Designing a minibinder against an oxidoreductase

The target is an oxidoreductase from the Terrabacteria group, or possibly one domain of it.

Target sequence: MARPTLYDAAGGAPAMLALAADFHARCLADPILEHPFSHTGNPEHVQRLADYWGEVLGGPPVFSAHAGGHSAMLRVHAGQGGDHALSTRFAEVFDEAVVATLPADPALRAALHDYMLAAVAEVDTYMPPSAVVPENARMPHWSWR

Starting binder sequence: SKQEKRLRMARKMVEILEEEGHPAFDELIRVLREAIARGRVDEETMRRLERLNRRLERMPGVGDLVFLVFSAFYFYAGS

Predicted starting complex, target first:
Amino acid sequence: MARPTLYDAAGGAPAMLALAADFHARCLADPILEHPFSHTGNPEHVQRLADYWGEVLGGPPVFSAHAGGHSAMLRVHAGQGGDHALSTRFAEVFDEAVVATLPADPALRAALHDYMLAAVAEVDTYMPPSAVVPENARMPHWSWR
Amino acid sequence: SKQEKRLRMARKMVEILEEEGHPAFDELIRVLREAIARGRVDEETMRRLERLNRRLERMPGVGDLVFLVFSAFYFYAGS
Repeated sequence: MARPTLYDAAGGAPAMLALAADFHARCLADPILEHPFSHTGNPEHVQRLADYWGEVLGGPPVFSAHAGGHSAMLRVHAGQGGDHALSTRFAEVFDEAVVATLPADPALRAALHDYMLAAVAEVDTYMPPSAVVPENARMPHWSWR
Repeated sequence: SKQEKRLRMARKMVEILEEEGHPAFDELIRVLREAIARGRVDEETMRRLERLNRRLERMPGVGDLVFLVFSAFYFYAGS
């Protein structure tokens, strides 16, 4: 039986953009996260976040069509050591943005929360200096649990 | 320290950008390598990097990688 994707249940591309915009604004205002791409809300940065999360949740494969892919995302984080304060705050802000922008559906919210915990855990796998990021790390795809 | 984090991220950026090999990165790589050679990413270098980021992030074909490397730099070294 086919259930709509998390992407469709969230509201598709407009919902991903709203989520990304709200998340980006929260990061700019957060003293721990201080958002690095823009202090003025650069729309390209918001669109890239929306594309990434959209693909993760079952939407179009826009992010993986570009150079760098998931391996580049992992490589930029690799070897930074075990400071979990940044990743913990990232996940908290993501949850806040989900509540602020997406439908009030407990199953949807739980699935996105579980995704973010898994995403943080994957990045944490590569934090030790000795960790090796695979050349062709697969883009995560998240679904209903 | 702040400078150690900046230098570590600068080295990582050079490695990633050189592997890609696109000529649009030549000035960015040069700025980063000069800072690495000096052993310091000073505030003048930070301003040059920000200007490069703004120019390159909008370029088709290269903007996504620029987005990734600069976001990580600011996340780990600039905050």

All structures and binding changes here are computed predictions, and none has been checked by measurement.

Step 1. Binder Ala72, in helix 4, rests against target Val76. What happens on mutating alanine 72 to glutamate?

Prediction: Computed binding goes down, and the starting design remains the parent sequence. The mutant cannot be placed reliably on the target, so its contacts are unknown. A larger, charged side chain probably fits poorly against nonpolar valine.

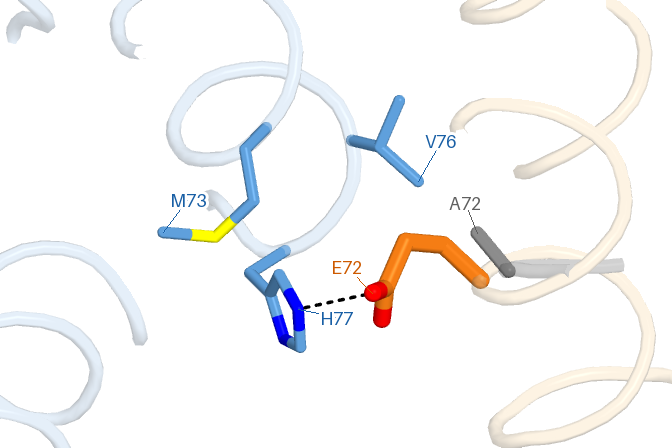
Binder alanine 72 to glutamate, with the old side chain gray, the new one orange, and target Met73, Val76 and His77 blue. Dashes in these pictures mark polar contacts in a single prediction; the text counts only contacts that most of the models share.

Step 2. Binder Gly63 grazes target Arg48, while binder Tyr76 hydrogen-bonds to target His77 and lies against His77, Gln80 and Met127. What follows from changing glycine 63 to tryptophan and tyrosine 76 to threonine?

Prediction: The pair scores below the parent sequence and is dropped. No dependable bound structure emerges. Added bulk at 63, the missing ring at 76, or both could be responsible.

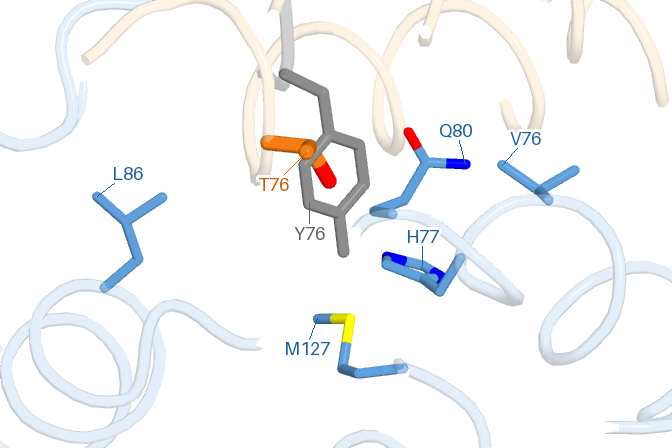
Binder tyrosine 76 to threonine, with target His77, Gln80 and Met127.

Step 3. Binder Glu20 just reaches target Ala67. Binder Glu57 hydrogen-bonds to target Asn42 and His45, and through its backbone to Arg48. How do glutamate 20 to phenylalanine and glutamate 57 to serine fare together?

Prediction: Predicted binding is improved, and this becomes the parent sequence. Binder Phe20 settles against target Ala67, while binder Ser57 keeps only the backbone bond. Binder Leu65 and Phe67 gain contact with target Ala67 and Thr40, respectively. Extra nonpolar packing may help, though neither mutation can be credited alone.

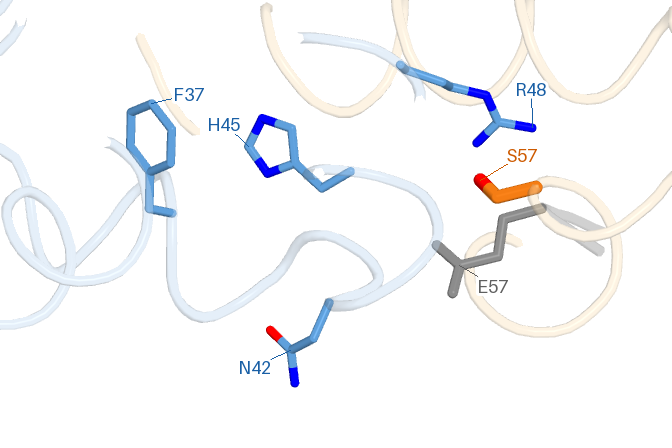
Binder glutamate 57 to serine, near target Asn42, His45 and Arg48.

Step 4. Binder Leu68, in helix 4, sits against target Ala72 and Met73. What does leucine 68 to valine do?

Prediction: The mutant is predicted to bind more weakly, so leucine stays. Valine touches the same target residues plus Phe63 and Val76, but some packing elsewhere is lost, including binder Ile16 against target Val76. The shorter side chain may make the binder settle differently.

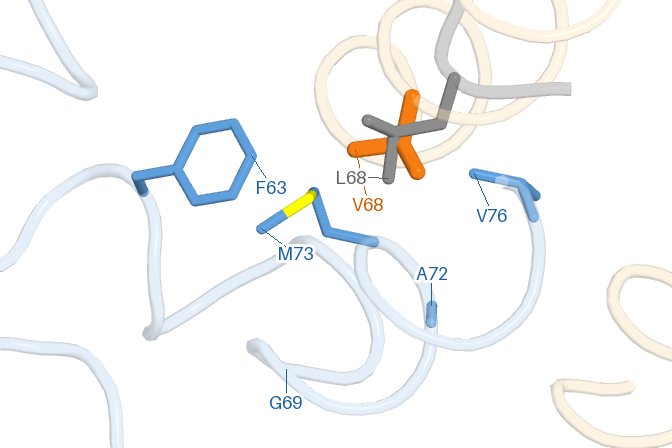
Binder leucine 68 to valine, among target Phe63, Ala72, Met73 and Val76.

Step 5. The backbone of binder Ser57 bonds to target Arg48, and binder Gly78 brushes target His35. What about serine 57 to tyrosine with glycine 78 to serine?

Prediction: Predicted binding is reduced, and neither is kept. Binder Tyr57 adds contact with target Gly41 and Glu44. Binder Ser78 meets target His35, but binder Ser79 loses its packing and backbone bond there. The new contacts may not repay the displaced ones.

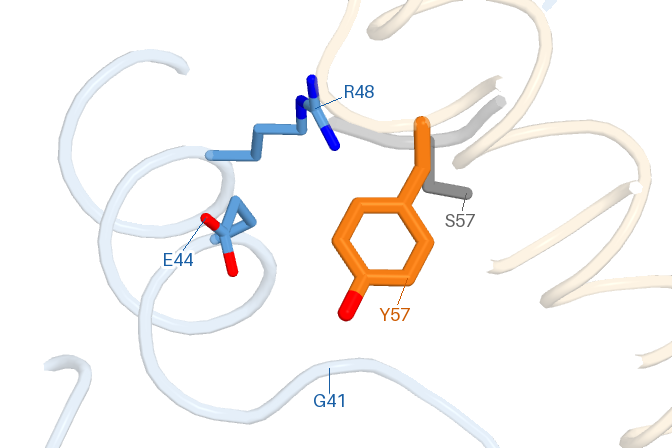
Binder serine 57 to tyrosine, beside target Gly41, Glu44 and Arg48.

Step 6. Ser79, at the binder's tail, hydrogen-bonds to target His35 and touches His35 and His39. How does serine 79 to leucine compare?

Prediction: Computed binding goes down, so serine is retained. Leucine finds no lasting partner on the target, suggesting that a small polar residue suits this loop better.

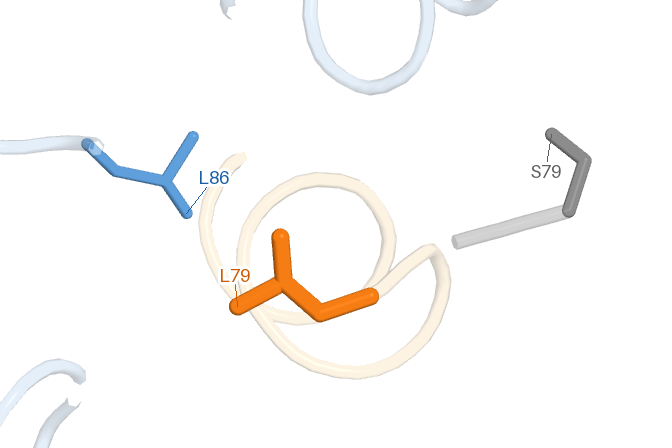
Binder serine 79 to leucine, with target Leu86 and the old binder superimposed on the new pose.

Step 7. Binder Phe75, in helix 4, contacts target Pro36 and Leu86. What is the effect of phenylalanine 75 to tryptophan?

Prediction: The mutant is predicted to bind more tightly and becomes the parent sequence. Tryptophan keeps those contacts and also reaches target Leu33, Phe37 and Phe90. Its larger ring system probably fills this hydrophobic pocket more completely, outweighing some lost contact between binder Ser79 and target His35.

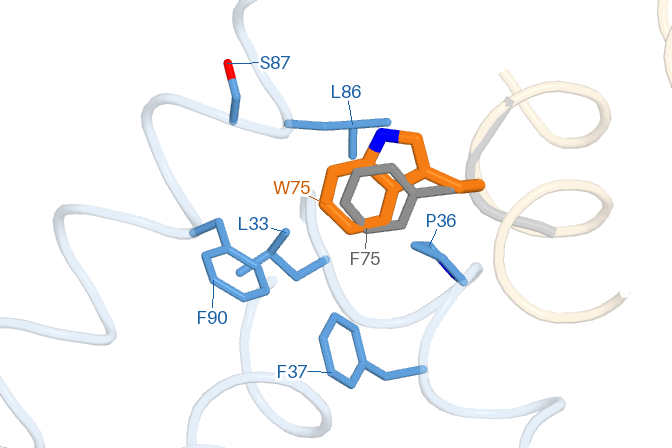
Binder phenylalanine 75 to tryptophan, among target Leu33, Pro36, Phe37, Leu86 and Phe90.

Step 8. Binder Ser57 has its backbone bond to target Arg48, and binder Tyr76 engages target His77, Gln80 and Met127. What comes of serine 57 to glutamine plus tyrosine 76 to asparagine?

Prediction: This variant scores below the parent sequence and is set aside. Binder Gln57 adds a side-chain bond to target Arg48. Binder Asn76 still bonds to target His77 but packs only against Gln80. Losing the ring is a plausible cost, although this step does not separate the mutations.

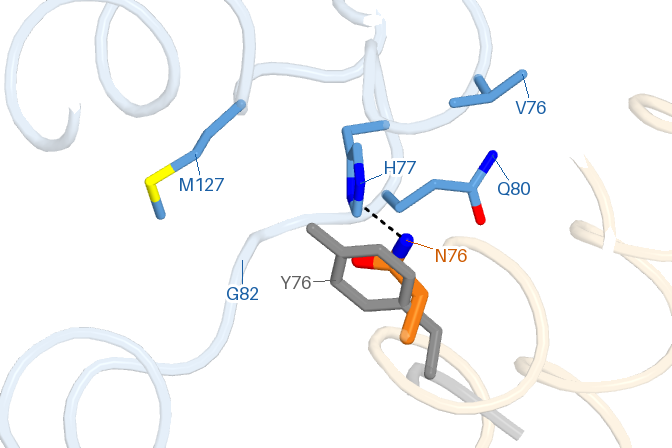
Binder tyrosine 76 to asparagine, with target His77, Gln80 and Met127.

Step 9. Binder Leu68 still lies against target Ala72 and Met73. How does leucine 68 to valine behave now that the binder carries Trp75?

Prediction: Predicted binding is again reduced, and leucine stays. Valine once more adds target Phe63 and Val76, while this time binder Phe20 leaves target Ala67. Touching more residues need not mean fitting them better.

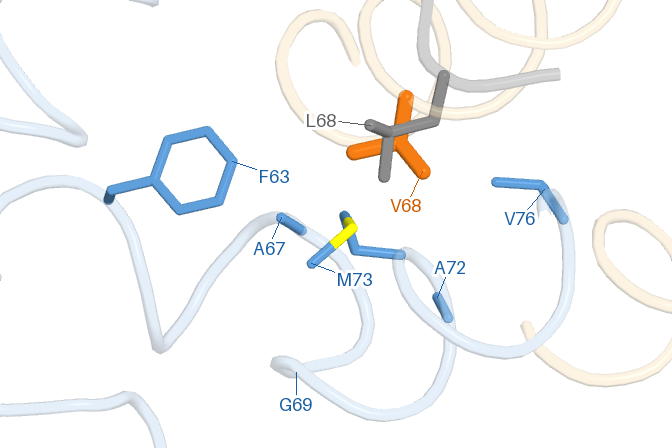
Binder leucine 68 to valine, near target Phe63, Ala72, Met73 and Val76.

Step 10. Binder Phe25, in helix 2, has no persistent target contact, and binder Asn53, in helix 3, skims target His39. What happens with phenylalanine 25 to tyrosine and asparagine 53 to aspartate?

Prediction: Computed binding goes up sharply, and both enter the parent sequence. Binder Asp53 hydrogen-bonds to target Asn42 and His45 and rests against the histidine. Binder Arg54 and Ser57 gain bonds to target Thr40 and Asn42, respectively. The carboxylate, a good hydrogen-bond acceptor, may organize this polar patch. Binder Tyr25 makes no stable target contact, but an indirect contribution cannot be excluded.

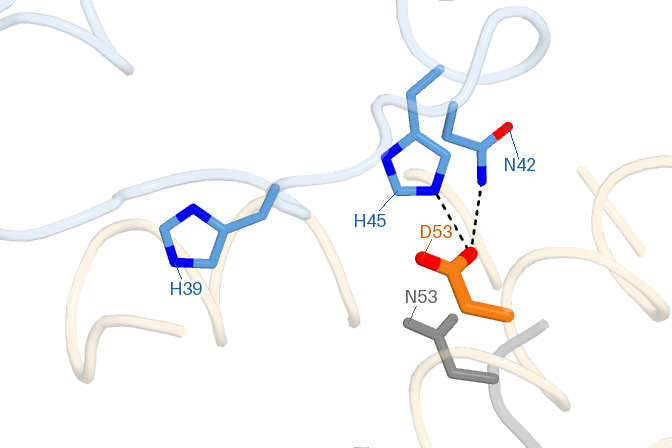
Binder asparagine 53 to aspartate, beside target His39, Asn42 and His45.

Step 11. Binder Glu50 lightly touches target Ser38, and binder Phe67 lies against target His45, Arg48 and Leu49. What results from glutamate 50 to serine and phenylalanine 67 to leucine?

Prediction: The pair scores far below the parent sequence and is discarded. Binder Ser50 meets target Phe37. Binder Leu67 touches target Glu44, His45 and Arg48 but misses Leu49, and binder Ser57 loses its backbone bond to target Arg48. The ring's reach may matter, though either mutation could contribute.

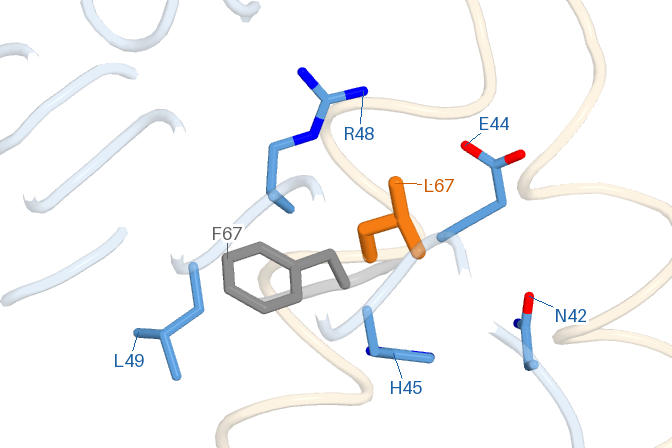
Binder phenylalanine 67 to leucine, with target Glu44, His45, Arg48 and Leu49.

Step 12. In helix 1, binder Arg8 grazes target Gln80, while binder Lys12 bonds to the backbone of target Arg75 and Ala78 and leans on Val76. How do arginine 8 to proline and lysine 12 to leucine fare?

Prediction: Predicted binding is reduced, and the parent sequence stands. Proline has no lasting target contact, and leucine keeps only target Val76. Lost hydrogen bonds or proline's tendency to disrupt helices could explain the decline.

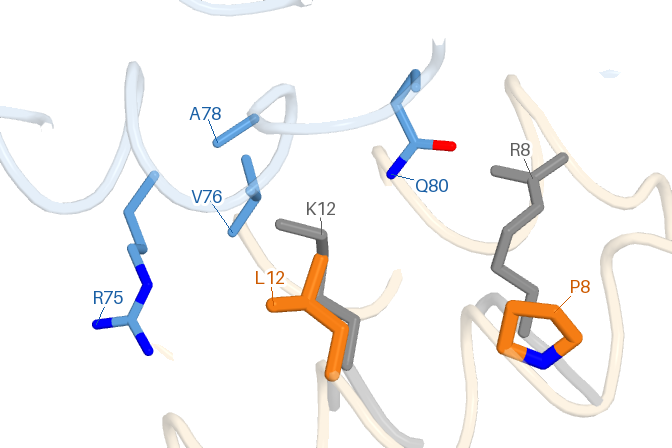
Binder lysine 12 to leucine and arginine 8 to proline, with target Arg75, Val76, Ala78 and Gln80.

Step 13. Binder Tyr76 bonds to target His77 and now nestles among His77, Gln80, Leu86 and Met127. What does tyrosine 76 to asparagine do alone?

Prediction: The mutant is predicted to bind much more weakly and is dropped. Asparagine preserves the bond to target His77, but its packing shrinks to Gln80. A hydrogen bond apparently cannot substitute for the ring's broad surface.

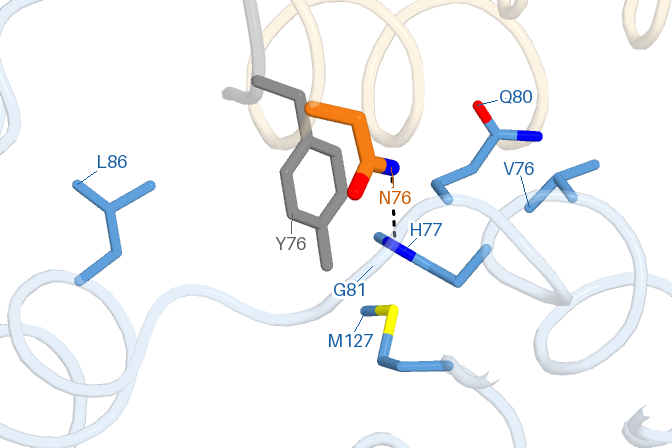
Binder tyrosine 76 to asparagine, among target His77, Gln80, Leu86 and Met127.

Step 14. Starting from the same contacts with target His77, Gln80, Leu86 and Met127, what about changing binder tyrosine 76 to histidine?

Prediction: Computed binding goes down, so tyrosine remains. Histidine keeps the hydrogen bond and most of the packing but misses target Leu86, and bonds from binder helix 3 to target Thr40 and Asn42 disappear. The smaller ring seems a partial replacement, costing less than asparagine.

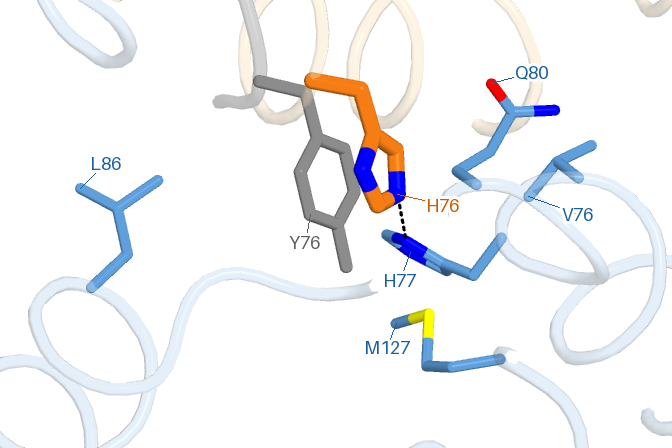
Binder tyrosine 76 to histidine, beside target His77, Gln80, Leu86 and Met127.

Step 15. Binder Val69, in helix 4, only brushes target Val76. What follows from valine 69 to leucine?

Prediction: Predicted binding is greatly reduced, and valine is kept. Leucine does press against target Val76, but binder Leu68 loses that contact, and binder Asp53 and Arg54 lose their respective bonds to target Asn42 and Thr40. The extra bulk may shift the binder away from its better fit.

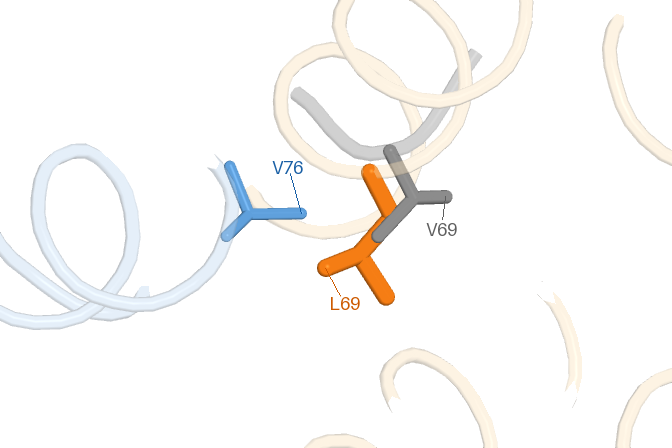
Binder valine 69 to leucine, next to target Val76.

Step 16. Binder Lys12 bonds to the backbone of target Arg75 and Ala78 and touches Val76, while binder Arg54 bonds to target Thr40. What is the effect of lysine 12 to isoleucine with arginine 54 to proline?

Prediction: The variant scores below the parent sequence and is not carried forward. Isoleucine retains only target Val76, and proline merely skims target Glu44. Both positions lose their hydrogen bonds to the target, and proline may also strain helix 3, so the cost cannot be assigned to either.

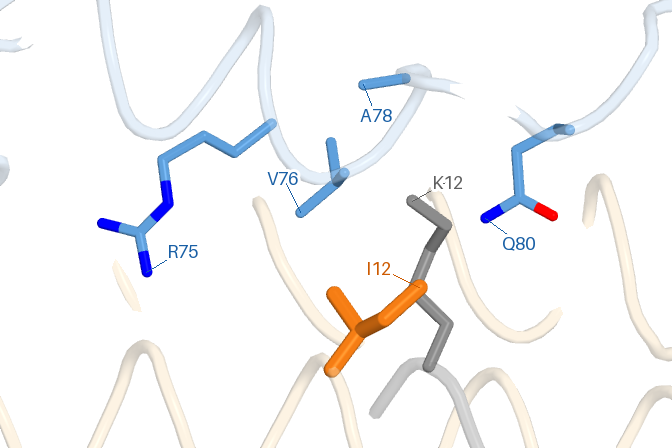
Binder lysine 12 to isoleucine, near target Arg75, Val76 and Ala78.

Step 17. Binder Met59, in a loop, grazes target Arg48, and binder Tyr76 bonds to target His77 while contacting Gln80, Leu86 and Met127. How do methionine 59 to arginine and tyrosine 76 to phenylalanine compare with the parent sequence?

Prediction: Computed binding goes down steeply, and both are rejected. Binder Arg59 hardly touches target Arg48. Phenylalanine loses the bond to target His77 and the Leu86 contact, and binder Trp75 loses target Cys27 and Pro36. The missing hydroxyl may matter, as may bringing like charges close together.

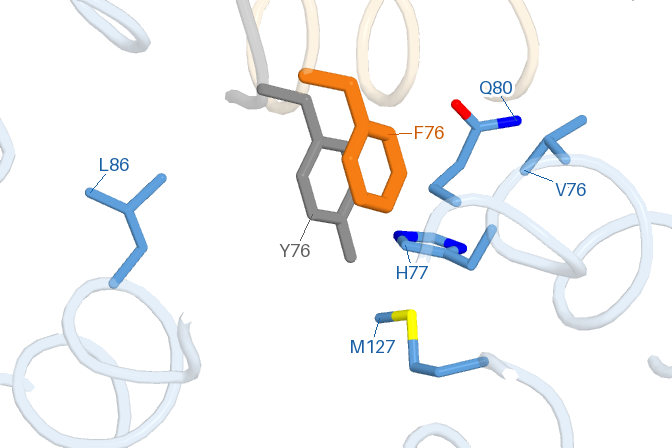
Binder tyrosine 76 to phenylalanine, with target His77, Gln80, Leu86 and Met127.

Step 18. Binder Glu19 forms a salt bridge with target Arg75. Binder Trp75 sits among target Cys27, Leu33, Pro36, Phe37, Leu86 and Phe90, with a backbone bond to Pro36. What comes of glutamate 19 to glutamine and tryptophan 75 to asparagine?

Prediction: This variant is predicted to bind far more weakly and is set aside. Glutamine trades the salt bridge for a hydrogen bond, while asparagine only brushes target His77 and Leu86. Emptying the hydrophobic pocket is a likely cost, though the lost charge may contribute too.

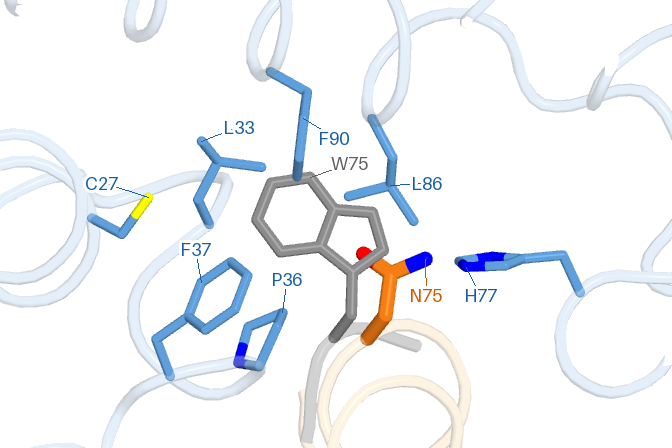
Binder tryptophan 75 to asparagine, among target Cys27, Leu33, Pro36, Phe37, Leu86 and Phe90.

Step 19. Binder Leu68 now contacts target Phe63, Ala72, Met73 and Val76. What does leucine 68 to alanine do?

Prediction: The mutant scores far below the parent sequence, so leucine stays. Alanine scarcely reaches target Met73 and Val76, and bonds from binder helix 3 to target Thr40 and Asn42 are lost. Together with the valine results, this suggests that leucine's length helps seat the binder.

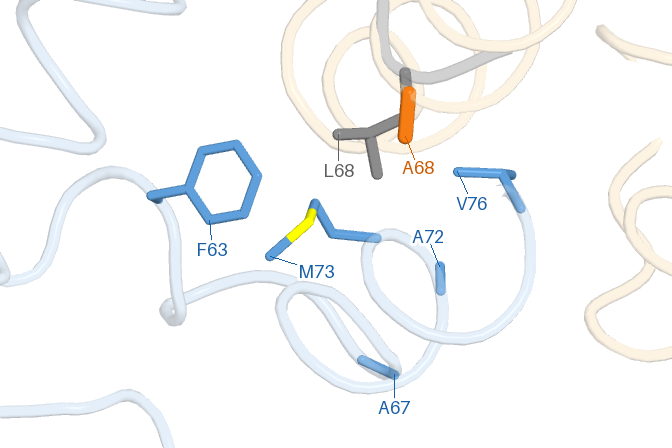
Binder leucine 68 to alanine, with target Phe63, Ala72, Met73 and Val76.

The best design overall comes from step 10 and is predicted to bind far more tightly than the start. It carries glutamate 20 to phenylalanine, phenylalanine 25 to tyrosine, asparagine 53 to aspartate, glutamate 57 to serine and phenylalanine 75 to tryptophan.

Final binder sequence: SKQEKRLRMARKMVEILEEFGHPAYDELIRVLREAIARGRVDEETMRRLERLDRRLSRMPGVGDLVFLVFSAFYWYAGS

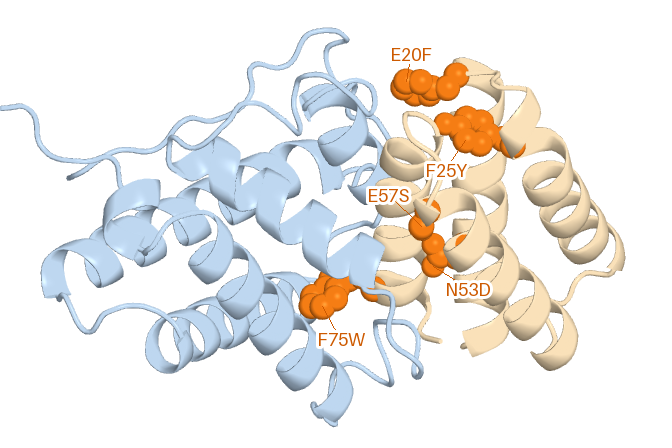
The whole final complex, with the target pale blue, the binder pale orange and the side chains that differ from the start as orange spheres.

Against this target, the predictions favor an interface built around binder helix 4. Position 75 does best with tryptophan in the hydrophobic pocket around target Leu33, Phe37, Leu86 and Phe90. Binder position 76 favors tyrosine, which combines a broad ring with a hydrogen bond to target His77. Binder position 68 favors leucine against target Ala72 and Met73, while the compact binder residues Val69 and Ala72 suit the space beside target Val76. At the binder's tail, serine is preferred to leucine beside target His35.

Other preferences rest on paired mutations and are less certain. The predictions favor binder Phe67 reaching target Leu49, and binder Asp53, Arg54 and Ser57 offering hydrogen bonds around target Thr40, Asn42 and His45. In helix 1, they favor binder Lys12 bonding to the target backbone, binder Glu19 pairing with target Arg75, and binder Phe20 covering target Gly68.

The predictions argue against shrinking the large side chains of helix 4, adding bulk at binder position 69 or placing glutamate at 72, and more tentatively against proline in the contacting helices. They favor judging each mutation across the whole interface, since a new local contact often comes with losses elsewhere.